# Design review: a minibinder against a Rhodobacterales LprI domain protein

The target was a lysozyme inhibitor LprI N-terminal domain-containing protein from Rhodobacterales: MKTIIQATGLALMLPSASWAVSTDLVGQFATCTGRLSAQMEFQWLLGDDTAERTEAERATMIALLETVTPPDRRRDALARRIEAKHAQTRLLTRATFNDNAADADWAADRAALEIGSCRALILS

The starting design was a 67-residue minibinder: MRKLTARQRARLRRYRRAVRRGYRAYRRAYRALRAADDDPDDIEALEEELAEFLVSLDWMDELLGED

In silico complex, binder last:
């Protein structure tokens, strides 16, 4: 955290583009942290042996989030992270505990789409 | 929504117990850092994880239908 906050002074050397990109990335990384948290927890609950991979991806996303989040944006980032964790949890609950098979499949597909988008950010 | 199977309920209760233990350990660490006026970045990181623990506990309580 402290090393990344010290890099905030370096952001003044690239003010226009870096500032705008940092703002967009804060929301993206916060949202993805929350979604990966929910995914990891449901994988643990269901005995999915890929839960460890999701945990590592979450840790990476937290590090990215810490890198781009200025101190005055931390509360907003946390709010987005928590909202996203709730949203993903609702999808995964629909996918896992729903008597309507078509709706459960839709929810599972949507949950997987959201996680796939987050994983793409890690690889890029 | 489908009712939880007995196996699903047992796994959920075990996971909730583990999350409760983690929550309490993080809360103790948070309180210790606050009492020592420690690094505000470390305190904030603990607050973030505590907030996530509460989301998890609330949802598991809702699924189990337990107080």
């Amino acid at each position: 955290m402290k090393t990344i906050i010290q890099a905030t002074g370096l952001a003044l050397m690239l003010p226009s583009a870096s500032w705008a990109v940092s703002t967009d990335l804060v929301g993206q990384f916060a949202t993805c942290t929350g979604r990966l948290s929910a995914q990891m927890e449901f994988q643990w609950l269901l005995g999915d042996d890929t839960a460890e991979r999701t945990e590592a991806e979450r840790a990476t996303m937290i590090a990215l989030l810490e890198t781009v989040t200025p101190p005055d944006r931390r509360r907003d980032a946390l709010a987005r992270r928590i909202e996203a964790k709730h949203a993903q949890t609702r999808l995964l609950t629909r996918a896992t505990f729903n008597d309507n098979a078509a709706d459960a499949d839709w929810a599972a597909d949507r949950a997987a789409l959201e996680i796939g988008s987050c994983r793409a950010l890690i690889l890029s | 929504m489908r009712k939880l199977t007995a196996r699903q309920r047992a796994r959920l209760r075990r996971y909730r117990r583990a999350v409760r233990r983690g929550y309490r350990a993080y809360r103790r660490a948070y309180r210790a850092l606050r009492a020592a006026d420690d690094d505000p970045d470390d305190i904030e990181a603990l607050e973030e994880e505590l907030a996530e623990f509460l989301v998890s506990l609330d949802w598991m309580d809702e699924l189990l239908g337990e107080d």

The site was mostly helical. The binder's second helix ran from a basic region of the target (Arg58, Arg74, Arg81 and Lys85, interspersed with Leu78 and Ile82) toward target Thr89 and Thr93. Its first helix lay against target Glu41, Trp44 and Leu45, and residues near both ends of the binder gathered around target Phe97. All structures and outcomes here were computed, so experiments might show different effects on binding.

Each candidate was made from, and compared with, the best design so far, called the parent sequence. All mutations were in the binder.

1. Gln8→Glu/Ala45→Arg outperformed the starting design in silico. Binder Ala45 had made no steady contact, whereas the arginine reached target Glu66 and formed a salt bridge. Binder position 8 rested on target Phe97 before and after. The new charge pair was the likelier source of the gain, and both mutations were carried forward.

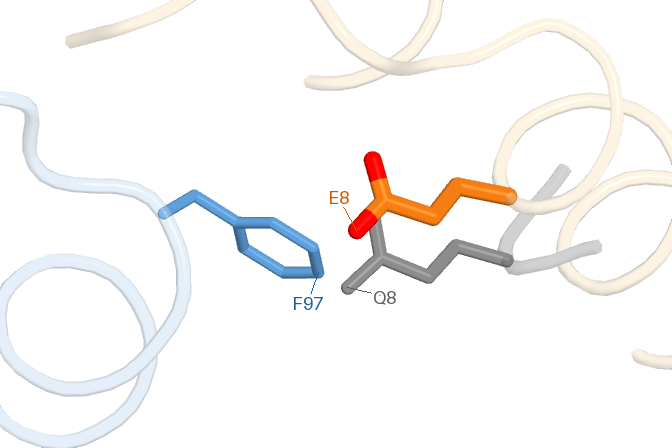
Gln8→Glu beside target Phe97, with the old side chain gray, the new one orange and target residues blue. Only one of the repeated predictions is pictured each time, with dashes for its possible hydrogen bonds; the discussion ignores those that don't recur across predictions.

2. Leu12→Thr/Phe53→Leu underperformed the parent sequence and was dropped. Threonine still met target Leu45, but placed a polar group by that nonpolar side chain, a possible cost. Binder position 53 had no lasting contact with the target in either form.

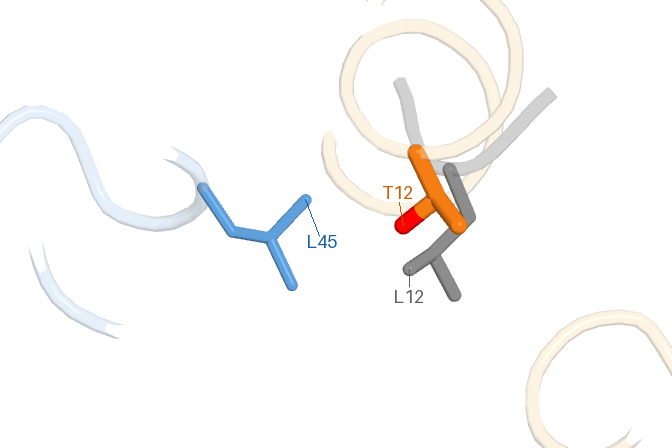
Leu12→Thr next to target Leu45.

3. With Met1→Leu/Glu52→His, the design underperformed in silico. Binder Glu52 had formed salt bridges with target Arg58, Arg81 and Lys85 and a hydrogen bond with Ser37. Histidine hydrogen-bonded to target Glu41 and Lys85 but lacked the negative charge, which probably mattered more. Binder Leu1 kept the methionine's contacts and added target Asn98.

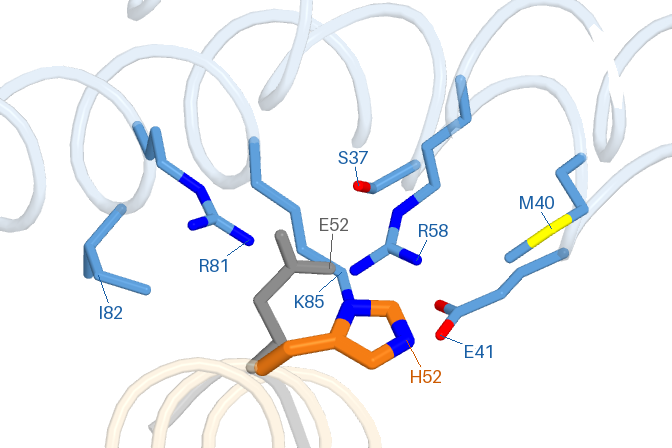
Glu52→His among target Ser37, Glu41, Arg58, Arg81 and Lys85.

4. Asp41→Glu/Trp59→Thr came out about level with the parent sequence, which stayed in place. Either acid at binder position 41 paired with target Arg74. Binder Trp59 had touched target Phe42, Leu45 and Thr89 and hydrogen-bonded to Thr93, while threonine reached only Thr89. A new hydrogen bond from binder Tyr15 to target Glu41 may have offset that loss.

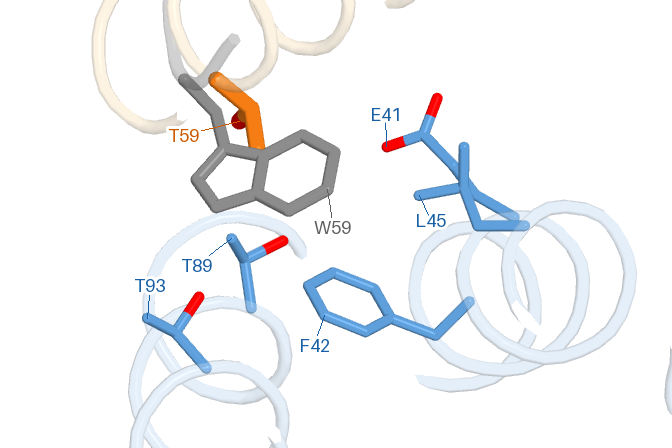
Trp59→Thr with target Phe42, Leu45, Thr89 and Thr93.

5. The Glu48→Pro/Trp59→Leu candidate underperformed. Proline stayed on target Leu78 without the salt bridge to Arg81, and leucine kept target Phe42 and Thr89 but lost Leu45 and Thr93. Since a smaller residue at binder position 59 had been tolerated, strain from proline within the helix seemed the better explanation.

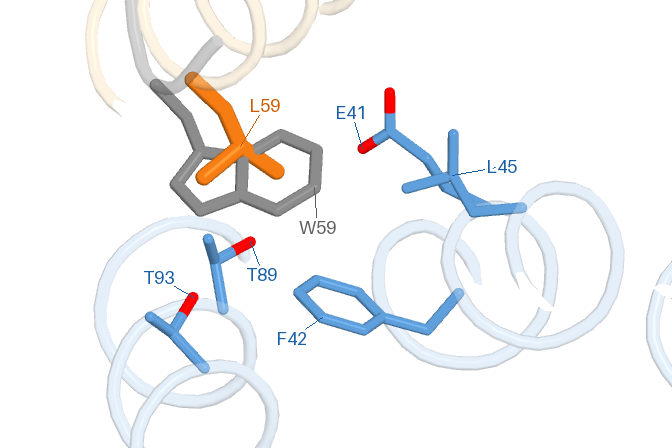
Trp59→Leu facing target Phe42, Leu45, Thr89 and Thr93.

6. Arg2→Val/Glu52→Met underperformed by a wide margin in silico. Methionine lay against target Arg81 and Ile82 but could not replace the glutamate's salt bridges. Binder residues 1 and 2 also left target Phe97, whose backbone bonded to binder Lys3 instead. Either change could have hurt, though the lost charge echoed candidate 3.

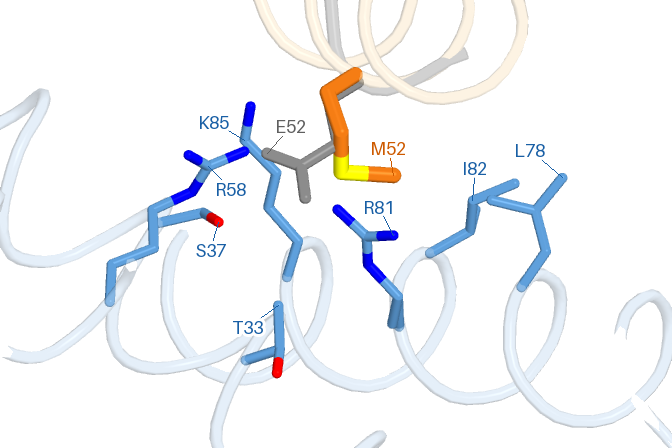
Glu52→Met amid target Ser37, Arg58, Arg81, Ile82 and Lys85.

7. Leu4→Tyr/Glu52→Leu heavily underperformed the parent sequence. Tyrosine preserved the contact with target Phe97, but binder Leu52 offered only nonpolar contact with target Arg81 and Ile82. The binder shifted, and its salt bridges to target Arg74 and Glu66 broke too, suggesting that binder Glu52 had helped hold the helix in position.

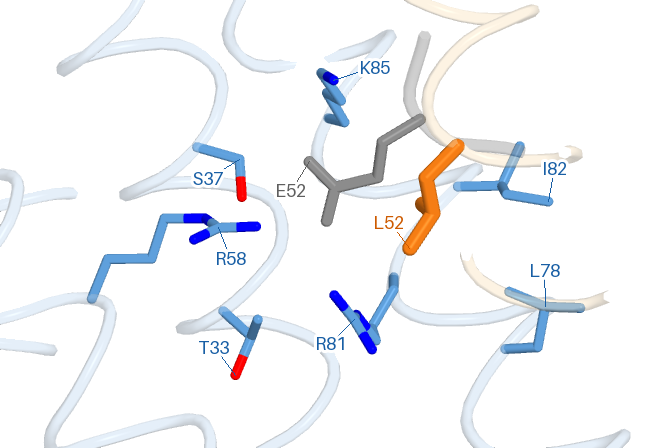
Glu52→Leu with target Arg58, Arg81, Ile82 and Lys85.

8. The triple mutation Leu4→Thr/Glu8→Asn/Trp59→Phe underperformed in silico. Threonine lost target Phe97, asparagine hydrogen-bonded to target Asp99 and the Phe97 backbone, and phenylalanine traded target Phe42 and Leu45 for His86 and Arg90. The binder moved and its Arg2 came off the target loop, so no single mutation could be blamed.

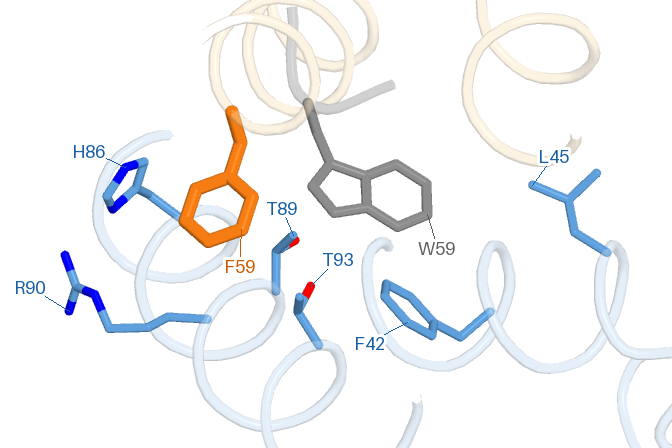
Trp59→Phe near target Phe42, Leu45, His86, Thr89, Arg90 and Thr93.

9. Glu44→Phe/Glu48→Ala outperformed the parent sequence and replaced it. Binder Glu44 had only grazed target Arg74, whereas phenylalanine lay against both Arg74 and Leu78. Alanine kept target Leu78 and gave up the salt bridge to Arg81, but also removed a negative charge close to target Glu66. Better nonpolar coverage and less repulsion may both have helped.

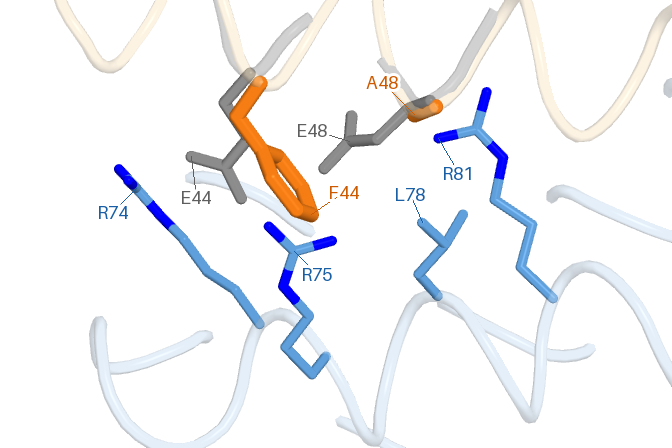
Glu44→Phe and Glu48→Ala by target Arg74, Arg75, Leu78 and Arg81.

10. In silico, Leu12→Arg/Leu63→Val underperformed severely. Arginine brought a charge to the contact with target Leu45, and valine sat on target Thr93 instead of Phe97, which binder Glu8 also left. Weakened hydrophobic contact at either place was a plausible cause.

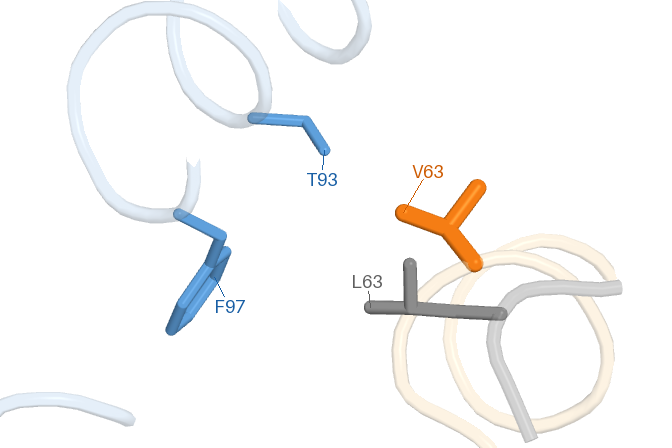
Leu63→Val with target Thr93 and Phe97.

11. Tyr15→Phe/Leu63→Phe roughly matched the parent sequence and was not kept. Binder Phe15 retained target Glu41 and Trp44 and added Leu45, so the hydroxyl appeared dispensable. Binder Phe63 spanned target Thr93 and Phe97, while binder Glu8 lost its contact with the latter.

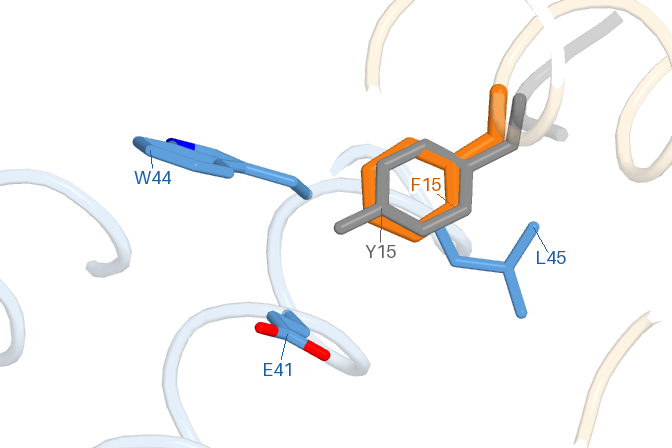
Tyr15→Phe against target Glu41, Trp44 and Leu45.

12. Arg2→Gln/Arg11→Glu made little difference in silico, and the parent sequence stood. Glutamine still touched target Phe97 but lost the backbone hydrogen bond to it, and glutamate lost the bond to the target Leu45 backbone. Neither arginine seemed essential.

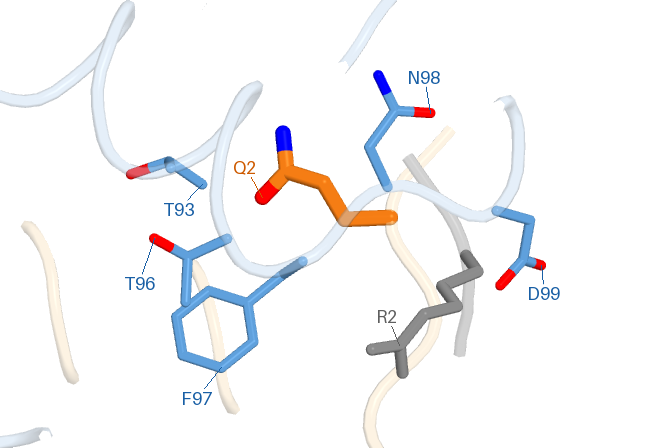
Arg2→Gln alongside target Thr93, Phe97 and Asp99.

13. The candidate with Glu8→Lys/Phe44→Met greatly underperformed. Lysine lost the contact with target Phe97, and methionine kept target Arg74 but not Leu78. Binder Ala48 came away from that leucine as well. Uncovering it offered one explanation, although the charge reversal at binder position 8 may have contributed.

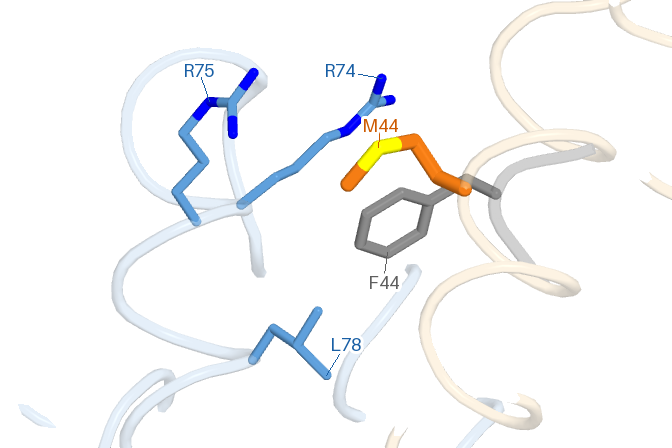
Phe44→Met beside target Arg74, Arg75 and Leu78.

14. Arg11→Lys/Ala48→Pro underperformed in silico. Lysine preserved the hydrogen bond to the target Leu45 backbone. Proline touched target Arg81 as well as Leu78, but binder Phe44 slipped off that leucine. As in candidate 5, proline probably disturbed the helix, since it cannot donate a backbone hydrogen bond.

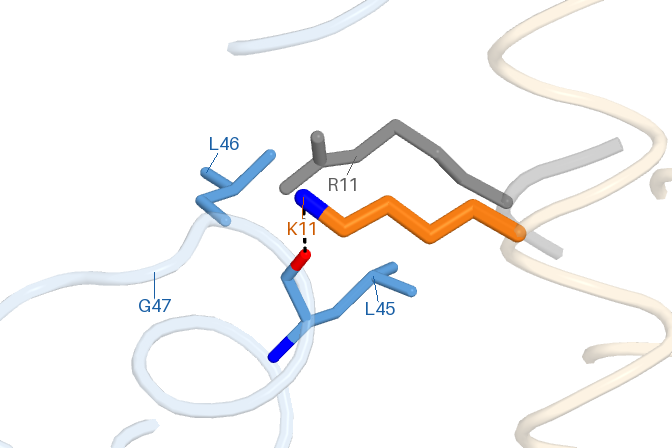
Arg11→Lys near target Leu45, Leu46 and Gly47.

15. Against the parent sequence, Tyr15→Lys/Ala48→Phe underperformed. Lysine left target Glu41, lay along Trp44 and Leu45, and hydrogen-bonded to the Trp44 backbone. Binder Phe48 reached target Ala77, Leu78 and Arg81, while binder Phe44 lost target Leu78. The two rings, a helical turn apart, may have competed for the same surface.

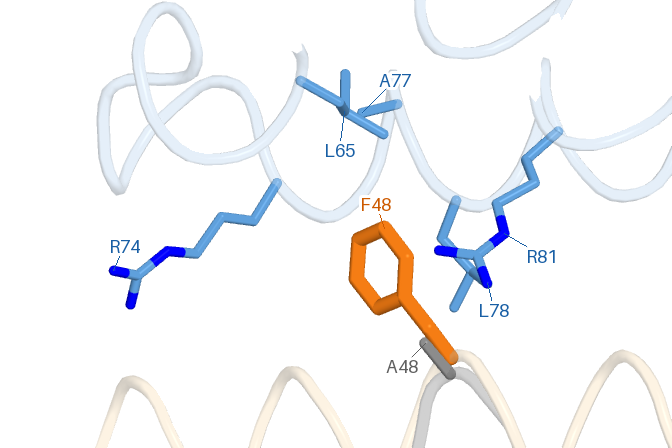
Ala48→Phe among target Leu65, Arg74, Ala77, Leu78 and Arg81.

16. Leu12→Val/Leu54→Arg/Ser56→Ala outperformed in silico and became the parent sequence. Valine stayed on target Leu45, binder position 54 had no steady partner before or after, and alanine gave up the serine's hydrogen bonds to target Glu41 and Lys85. The contacts did not explain the gain; alanine's preference for helices was one possibility.

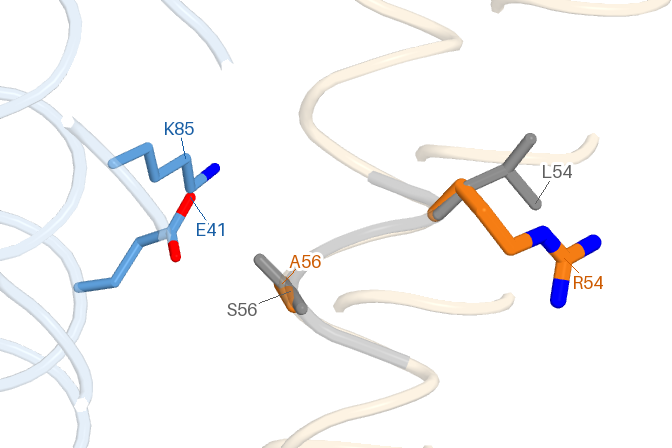
Ser56→Ala and Leu54→Arg with target Glu41 and Lys85.

17. Arg2→Leu/Arg45→Tyr/Leu63→Thr performed on a par with the parent sequence and was set aside. Tyrosine exchanged the salt bridge to target Glu66 for contact with Ile62, and threonine lost target Phe97. Binder Leu2 stayed on that phenylalanine, while new backbone hydrogen bonds from binder Met1 and Lys3 to the target loop perhaps compensated for the losses.

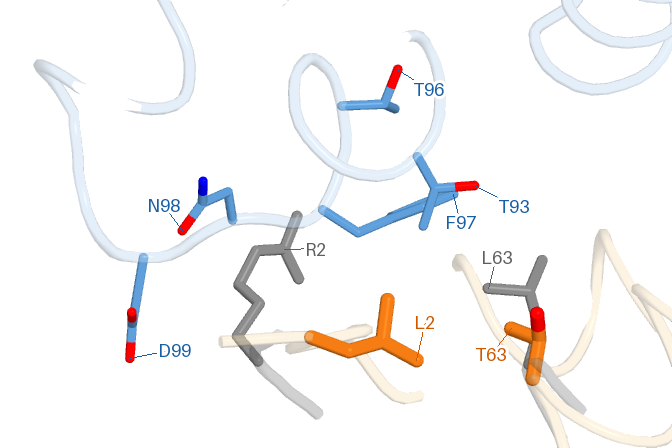
Arg2→Leu and Leu63→Thr around target Thr93, Phe97, Asn98 and Asp99.

18. Val12→Leu/Phe44→Glu/Ala48→Glu, which restored three starting residues, underperformed in silico. Leucine kept the contact with target Leu45. The glutamates formed salt bridges with target Arg74 and Arg81, but binder position 44 lost target Leu78, and binder Glu48 again sat near the like charge of target Glu66. Together with candidate 9, this suggested that nonpolar residues suited this patch better than acids.

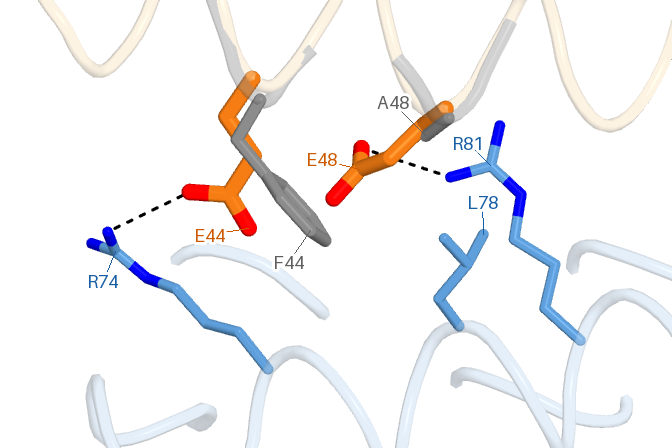
Phe44→Glu and Ala48→Glu facing target Arg74, Leu78 and Arg81.

19. Tyr15→Leu/Asp41→Ala left the computed outcome essentially unchanged and was not adopted. Leucine kept target Trp44 and Leu45 but lost Glu41, and alanine removed the salt bridge to target Arg74. New contacts from binder Phe44 to target Arg75 and from binder Ala51 to target Leu78 may have made up the difference.

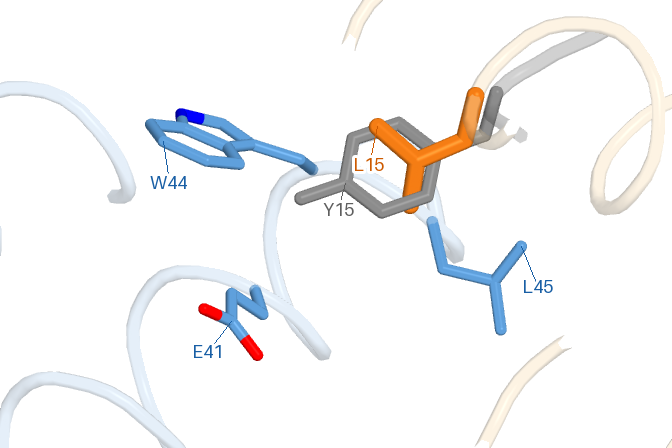
Tyr15→Leu next to target Glu41, Trp44 and Leu45.

The best design was candidate 16, carrying Gln8→Glu/Leu12→Val/Glu44→Phe/Ala45→Arg/Glu48→Ala/Leu54→Arg/Ser56→Ala. It far outperformed the starting design in silico, and its interface was predicted with confidence.

Its sequence was: MRKLTARERARVRRYRRAVRRGYRAYRRAYRALRAADDDPDDIFRLEAELAEFRVALDWMDELLGED

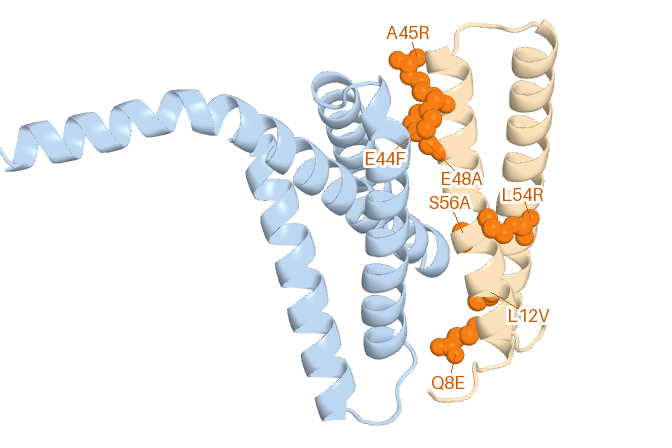
The final complex, with the target pale blue, the binder pale orange and side chains that differ from the start as orange spheres.

The predictions most consistently favored glutamate at binder position 52, facing target Arg58, Arg81 and Lys85. Beside it, they favored nonpolar cover for target Leu78, from an aromatic ring at binder position 44 and a small helix-forming residue at 48. An aliphatic side chain at binder position 12 suited target Leu45, and binder Arg45 paired with target Glu66, though a candidate with tyrosine there held level. Binder Glu49 added salt bridges to the basic region and binder Ala51 and Val55 covered target Ile82, but these were never varied. Several binder residues shared target Phe97, and binder positions 2, 11, 15, 41, 59 and 63 each accepted at least one substitution.

Because mutations always came in groups, these preferences remained inferences. On that footing, the predictions favored avoiding neutral residues at binder position 52, proline or a bulky ring at 48, polar or charged residues at 12, lysine at 8 together with methionine at 44, and paired acids at 44 and 48, even where those acids formed salt bridges.